# Fitting a nanobody to a charged helical face of a DUF3969 family protein

The target is a DUF3969 family protein from Lachnospiraceae. The site poses a mixed chemical problem: acids (D63, E70, D73, D80) and bases (R67, R81, K92) sit close together on its helices, around a greasy patch made by I74, L77 and L78. A binder has to pair each charge with its opposite while still covering the patch. All structures and binding outcomes on this page are computed; none has been measured.

Target sequence: MKIENICFKTNEVDTKILLINIIGVLVAIKEKKMSIEEAEKFIFSPYFIQKVKESCDEEQLIDILERGCEIEDIESLLPDRLEYNVQILIDKTLNLLGLLEKKEEDFWI

The binder is a nanobody, numbered sequentially along the chain shown rather than by an antibody scheme.

Starting binder: EVQLVESGGGVVQPGGSLRLSCVASRIDVELNRMAWYRQTPGNQRDWLATIIGENKLRYADSVKGRFTVSRDNAKNTVYLQMNSLRPEDTALYYCRDNLDDYWGQGTLVTVSS

In the starting model, binder R33 and R58 form salt bridges with target E70, and K56 forms one with D73. I52 covers the greasy patch, N32 hydrogen-bonds to R81, and D100 pairs with R67 and K92. Each round below changes the best design so far and is compared with it.

## I52H

I52 is in CDR2. Its side chain lies against target E70, D73, I74, L77 and L78, and the change replaces it with histidine.

The variant is predicted to bind worse, so I52 stays. The model no longer places the binder reliably, so H52 has no contacts worth reading. A likely reason is that histidine is more polar than isoleucine and suits the leucines less well.

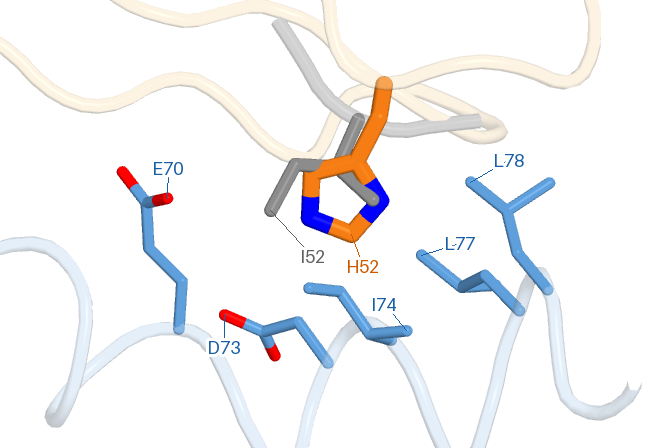
Close-up of I52H laid onto the earlier design's pose, with the old side chain gray, the new one orange and target residues E70, D73, I74, L77 and L78 blue. Each close-up shows one of several predicted models, with close polar atoms joined by dashes; the description keeps to bonds found in a majority of the models.

## E30Y

E30, in CDR1, only grazes target L78. Tyrosine swaps its negative charge for a large aromatic ring.

The predicted effect is about neutral, and E30 is kept. Y30 also does no more than graze L78, which probably explains why so large a chemical change matters so little here.

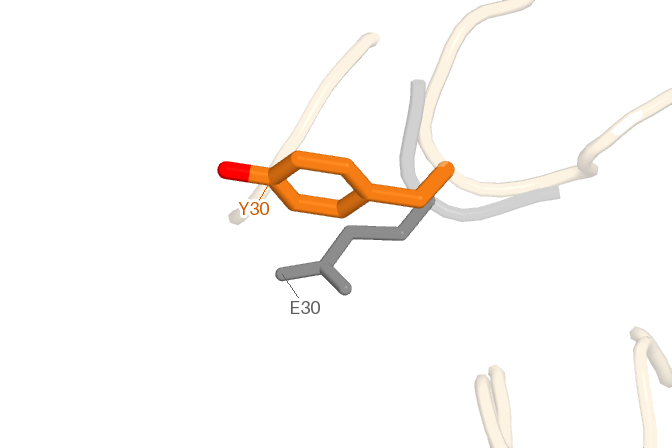
Close-up of E30Y, with no target residue near enough to be drawn.

## L31T

L31 is the next residue in CDR1, and it lightly touches target L78 and R81. Threonine is smaller and more polar.

The modelled interaction is about as strong as before, and L31 stays. T31 still brushes L78 but no longer reaches R81. Little contact was there to lose, which fits the flat result.

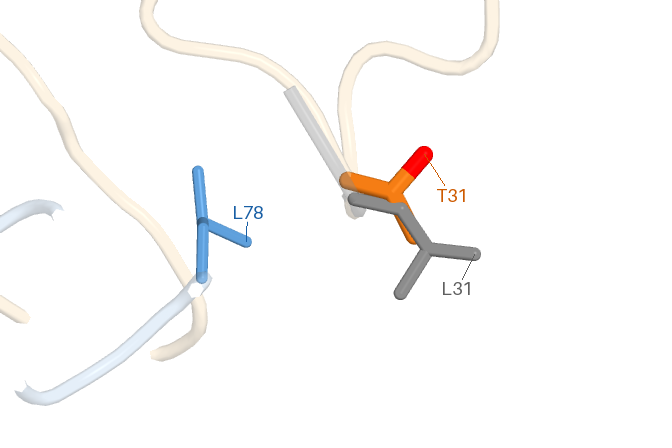
Close-up of L31T, with target residue L78 drawn.

## L31R

The same leucine, with its light touches on L78 and R81, now becomes arginine, which is long and positively charged.

This variant is predicted to bind more tightly and becomes the best design so far. R31 forms a salt bridge with target D80, and its backbone hydrogen-bonds to R81. Elsewhere, the backbone of L99 gains a hydrogen bond to R67 and D100 gains a salt bridge with R81, while Y37, W47 and T50 lose contacts with D63, E66 and E70. The new pairing of opposite charges at D80 is a plausible source of the gain.

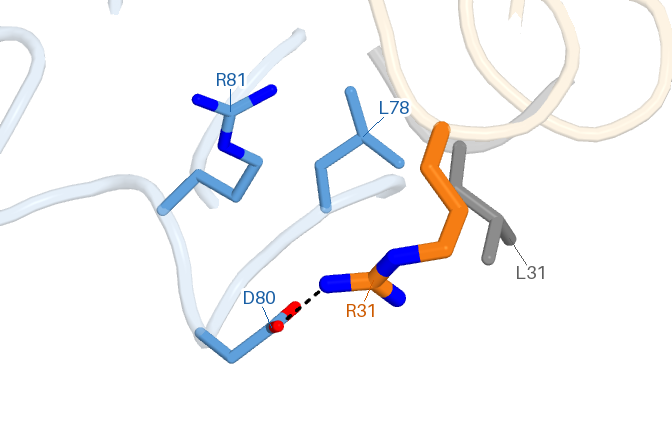
Close-up of L31R, with target residues L78, D80 and R81 drawn.

## N32D

N32, in CDR1 beside the new R31, hydrogen-bonds to target R81. Aspartate is close to it in size but carries a negative charge, facing a positive residue.

The variant is expected to be a binder of about equal strength, so N32 remains. D32 merely skims L78 and R81, and no salt bridge with R81 appears. R33 now rests against R67, but R58 loses its salt bridge with D73. Opposite charges being near each other is evidently not enough if the model doesn't pair them.

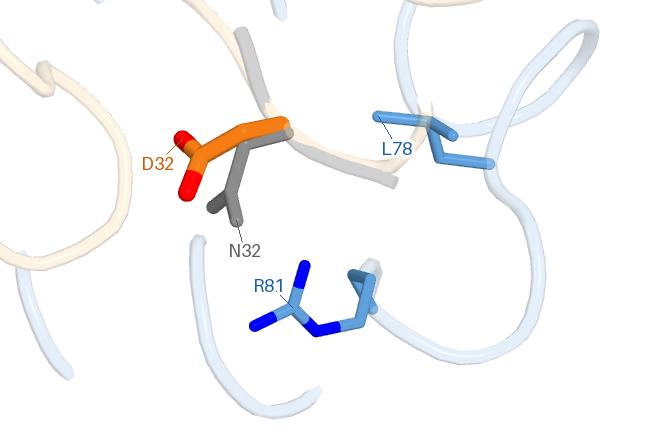
Close-up of N32D, with target residues L78 and R81 drawn.

## N32S

Here N32, with the same hydrogen bond to R81, becomes serine, which is smaller and uncharged.

The predicted effect is positive, and S32 is carried forward alongside R31. Yet S32 makes only slight contact with L78 and R81, and the old hydrogen bond is gone. K56 gains a salt bridge with D73, which may contribute, but the contacts at position 32 itself don't explain the gain.

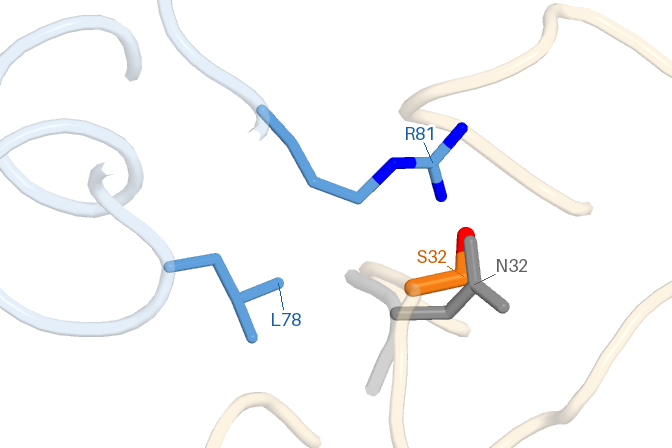
Close-up of N32S, with target residues L78 and R81 drawn.

## D101M

D101 is in CDR3. It forms salt bridges with target R67 and K92 and lies against R67, though it also sits near D63, which has the same charge. Methionine is uncharged and greasy.

The modelled interaction gets much weaker, and D101 stays. The binder shifts on the target, and M101 has no lasting contact with it. I52 and R58 pick up contacts with E70, and I52 also touches I74, but the salt bridges from R58 to D73 and from R96 to D63 disappear. Losing the negative charge that paired with R67 and K92 probably hurts.

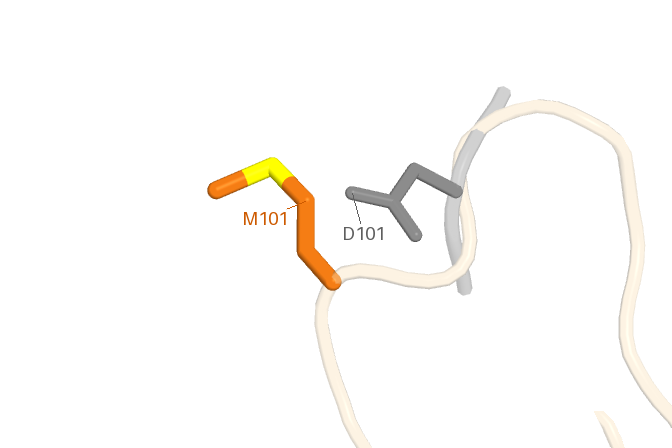
Close-up of D101M, with the old binder laid onto the new pose and no target residue near enough to be drawn.

## N55D

N55 is in CDR2 and has no lasting contact with the target. Aspartate adds a negative charge there.

The variant is predicted to bind about as well as before, and N55 is kept. D55 finds no partner either, and R31 now rests against R81. A charge that meets nothing on the target would be expected to change little.

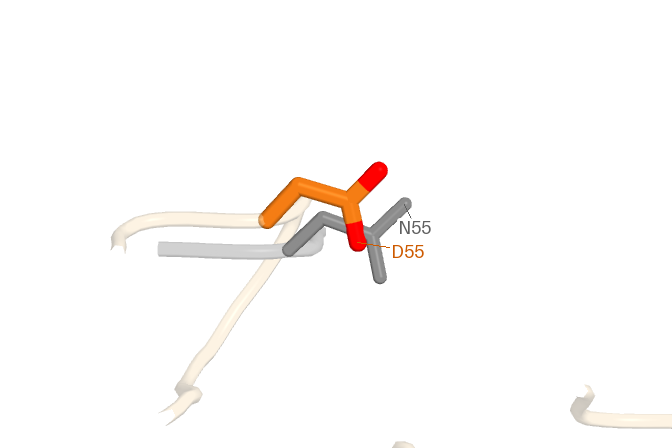
Close-up of N55D, with no target residue near enough to be drawn.

## R31K

R31 pairs with target D80 and hydrogen-bonds to R81 through its backbone. Lysine keeps the positive charge on a different side chain.

The variant is predicted to bind more weakly, and R31 stays. The backbone bond to R81 survives, but K31 shows no salt bridge with D80. Having the right charge seems to fall short when the pairing itself is missing.

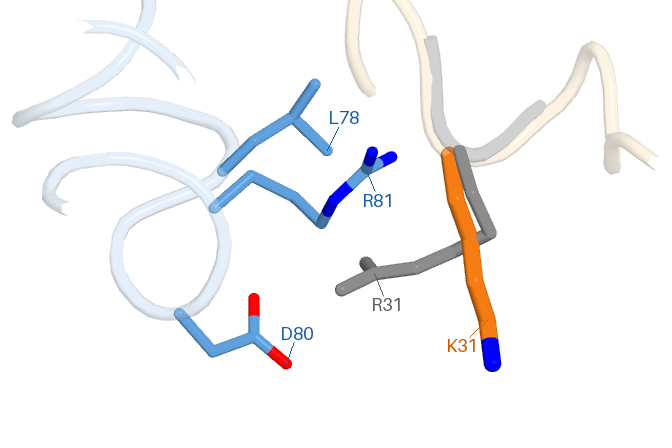
Close-up of R31K, with target residues L78, D80 and R81 drawn.

## R31W

Tryptophan now replaces R31, offering a large aromatic ring in place of the charge that pairs with D80.

The predicted effect is strongly negative, so the arginine is retained. The binder can't be placed with confidence, and no contacts can be read for W31. Tryptophan has no charge to offer D80, which is probably part of the problem.

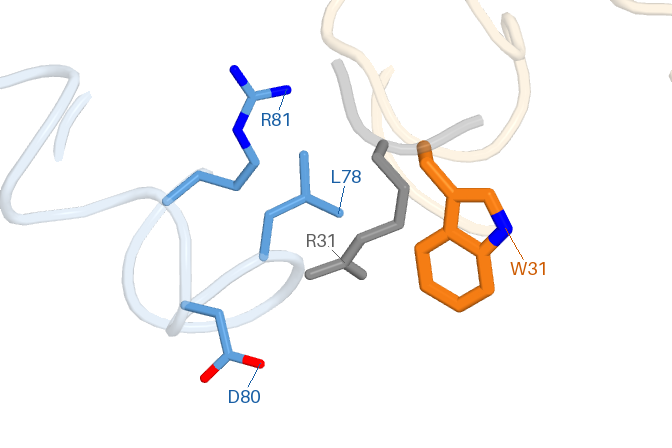
Close-up of R31W, with target residues L78, D80 and R81 drawn.

## I52N

In the best design so far, I52 lies against target D73, L77 and L78. Asparagine is polar and lacks isoleucine's greasy surface.

This is expected to be a far weaker binder, and I52 remains. As with histidine, the model loses a dependable pose. Both results fit a position that needs a greasy side chain against the leucines.

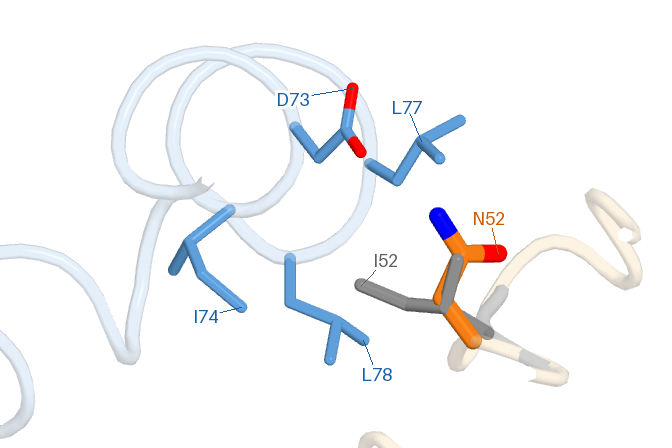
Close-up of I52N laid onto the earlier design's pose, with target residues D73, I74, L77 and L78 drawn.

## R96P

R96, in CDR3, forms a salt bridge with target D63, although like-charged R67 and K92 are close by. Proline removes the charge and makes the backbone more rigid.

The modelled interaction gets weaker, and R96 is kept. The pose shifts, and P96 has no lasting target contact. Y37 now hydrogen-bonds to D63 and R33 rests against R67, but R58 loses its salt bridge with D73, and L99 loses its backbone bond to R67 and its contact with I74. The missing charge opposite D63 is a likely cause.

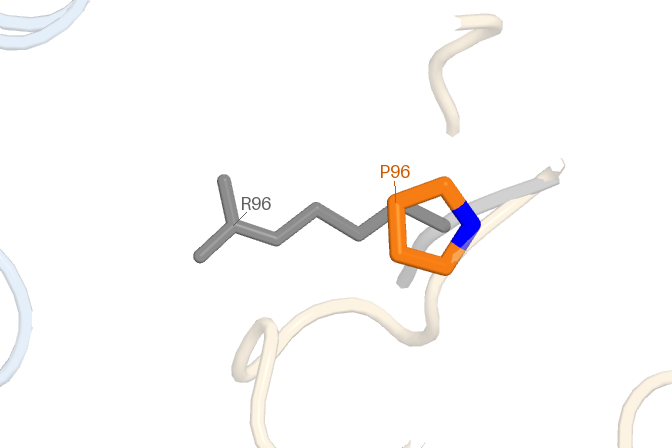
Close-up of R96P, with the old binder laid onto the new pose and no target residue near enough to be drawn.

## R31S

R31, still paired with D80, is changed to serine, which is small and uncharged.

The variant is predicted to bind worse, and R31 stays. S31 keeps the backbone hydrogen bond to R81 but has no salt bridge with D80. That backbone bond alone evidently doesn't make up for the lost charge pair.

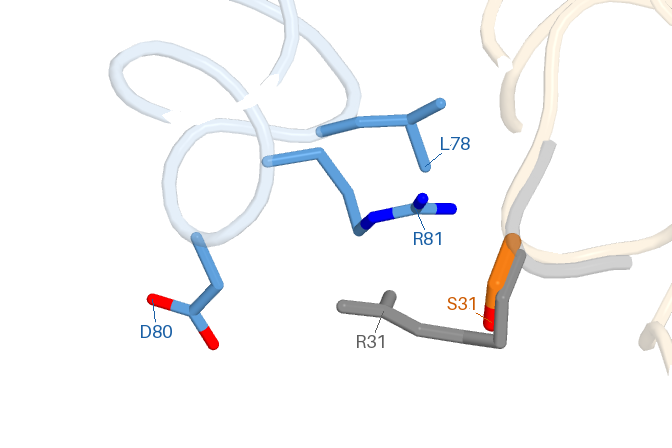
Close-up of R31S, with target residues L78, D80 and R81 drawn.

## D101L

Leucine replaces D101, the residue that pairs with target R67 and K92. Like methionine, it is greasy and uncharged.

A much weaker interaction is predicted, so D101 remains. The binder shifts again, and L101 makes no lasting contact. Y37 and T50 gain hydrogen bonds to D63 and E70, and R33 rests against R67, but R58 loses its salt bridge with D73 and L99 its backbone bond to R67. As with D101M, the lost negative charge is a reasonable suspect.

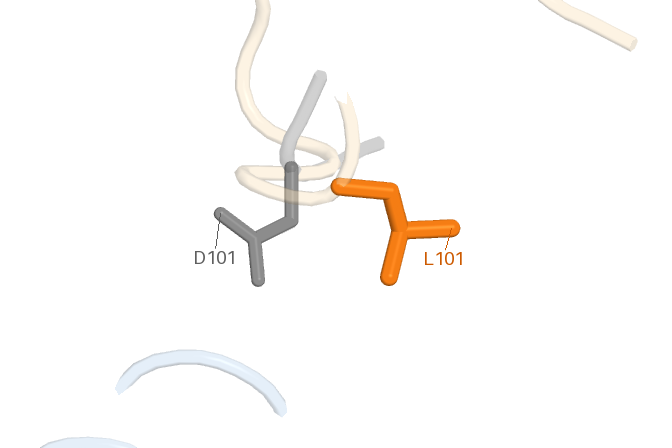
Close-up of D101L, with the old binder laid onto the new pose and no target residue near enough to be drawn.

## R31Y

Tyrosine takes the place of R31 and its salt bridge with D80, bringing an aromatic ring with a polar end.

The variant is predicted to bind far more weakly, and R31 is retained. Y31 keeps only the backbone hydrogen bond to R81. Q44 gains contact with D57 and I52 with I74, while L99 moves off Y84. Once more, the absence of a positive charge for D80 probably counts against the change.

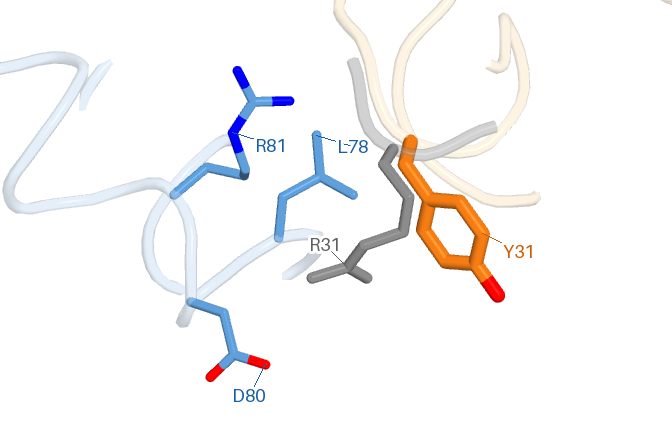
Close-up of R31Y, with target residues L78, D80 and R81 drawn.

## R96Q

R96, which pairs with target D63, becomes glutamine, a polar side chain without a charge.

The predicted effect is strongly negative, and R96 stays. Q96 has no lasting contact with the target. Y37 gains a hydrogen bond to D63, and I52 touches E70 and I74 but leaves D73. R58 loses its salt bridge with D73, and Q44 its hydrogen bond to the backbone of D57. As with proline, the loss of charge opposite D63 is the simplest explanation.

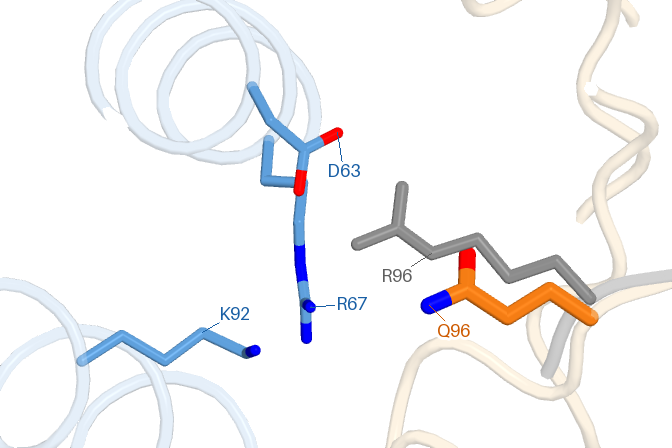
Close-up of R96Q, with target residues D63, R67 and K92 drawn.

## R31T + L99V

Two changes come together. R31 pairs with D80; L99, in CDR3, hydrogen-bonds to R67 through its backbone and lies against I74, R81 and Y84. Threonine removes the charge, and valine trims the greasy side chain.

The pair is predicted to bind far worse, so neither change is kept. No reliable pose emerges. Losing the charge opposite D80 may contribute, but this round can't separate the two changes.

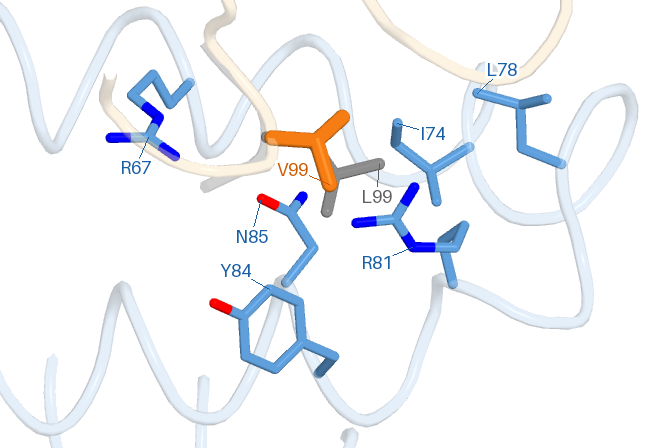
Close-up of L99V from the R31T + L99V pair, with target residues R67, I74, L78, R81, Y84 and N85 drawn.

## L99V + D101M

L99 again becomes valine, this time with D101M and with R31 in place. Before the change, L99 touches I74, R81 and Y84 and D101 pairs with R67 and K92.

This pair is expected to be a far stronger binder and becomes the best design so far. V99 lies against I74, Y84 and N85, and M101 against R67, L89 and K92. R31 also rests against R81, N98 against R67 and D100 against Y84, while K56 loses its salt bridge with D73 and Q44 its contacts with D57 and E59. Greasy contact may replace the lost charge pairs. D101M alone did much worse, so the gain can't be credited to M101 by itself; L99V alone is untested.

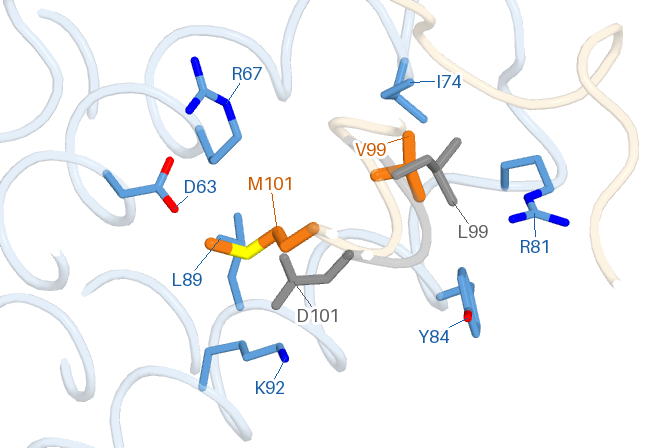
Close-up of L99V + D101M, with target residues D63, R67, I74, R81, Y84, L89 and K92 drawn.

## G53S

G53, in CDR2 next to I52, only skims target L77 and L78. Serine adds a small polar side chain.

The modelled interaction becomes much weaker, and G53 is kept. The model offers no trustworthy pose, so the contacts can't explain the drop. The added bulk beside the leucines is one possibility.

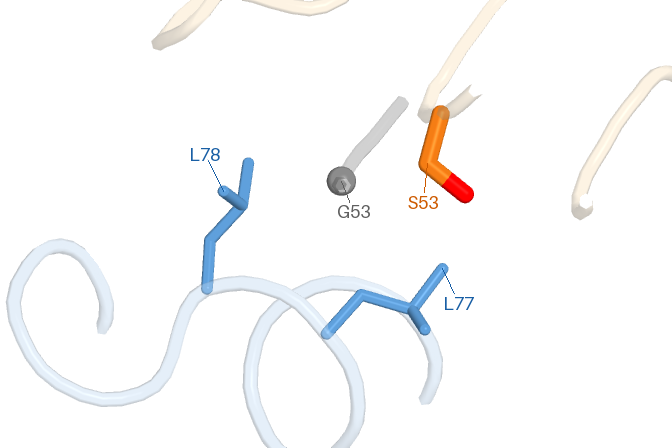
Close-up of G53S, with target residues L77 and L78 drawn.

## The best design overall

The best design overall combines L31R, N32S, L99V and D101M, and is predicted to bind far more tightly than the starting binder.

Final binder: EVQLVESGGGVVQPGGSLRLSCVASRIDVERSRMAWYRQTPGNQRDWLATIIGENKLRYADSVKGRFTVSRDNAKNTVYLQMNSLRPEDTALYYCRDNVDMYWGQGTLVTVSS

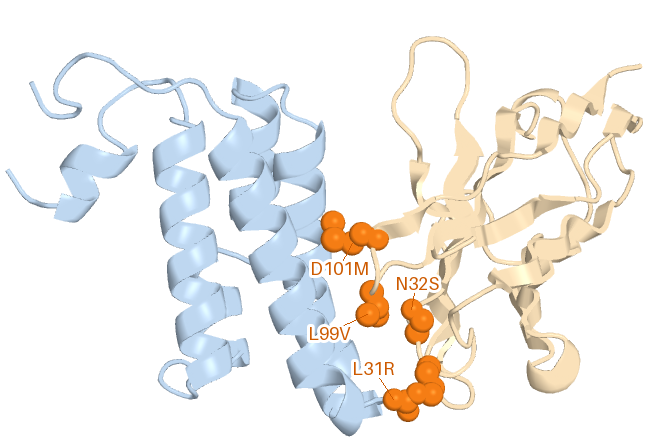
The whole final complex, with the target pale blue, the binder pale orange and the side chains that differ from the start shown as orange spheres.

## What this target wants from a binder

The predictions favor arginine at binder position 31, where it pairs with target D80. Lysine, serine, tyrosine and tryptophan all do worse there. They also favor arginine at 96, opposite D63, since neither proline nor glutamine holds up. R33 and R58 complete the positive side of the final interface, pairing with E70 and D73, though neither was varied.

Position 52 needs a greasy side chain against L77 and L78; both polar replacements fail. Beside it, glycine at 53 is favored over serine. At 32, small serine is preferred, for reasons the contacts don't show.

CDR3 calls for more caution. Valine at 99 and methionine at 101 work together, with M101 lying against R67, L89 and K92. Without V99, a greasy residue at 101 is predicted to be costly, so these positions are best changed as a pair. Changes at 30 and 55, which hardly meet the target, are expected to matter little.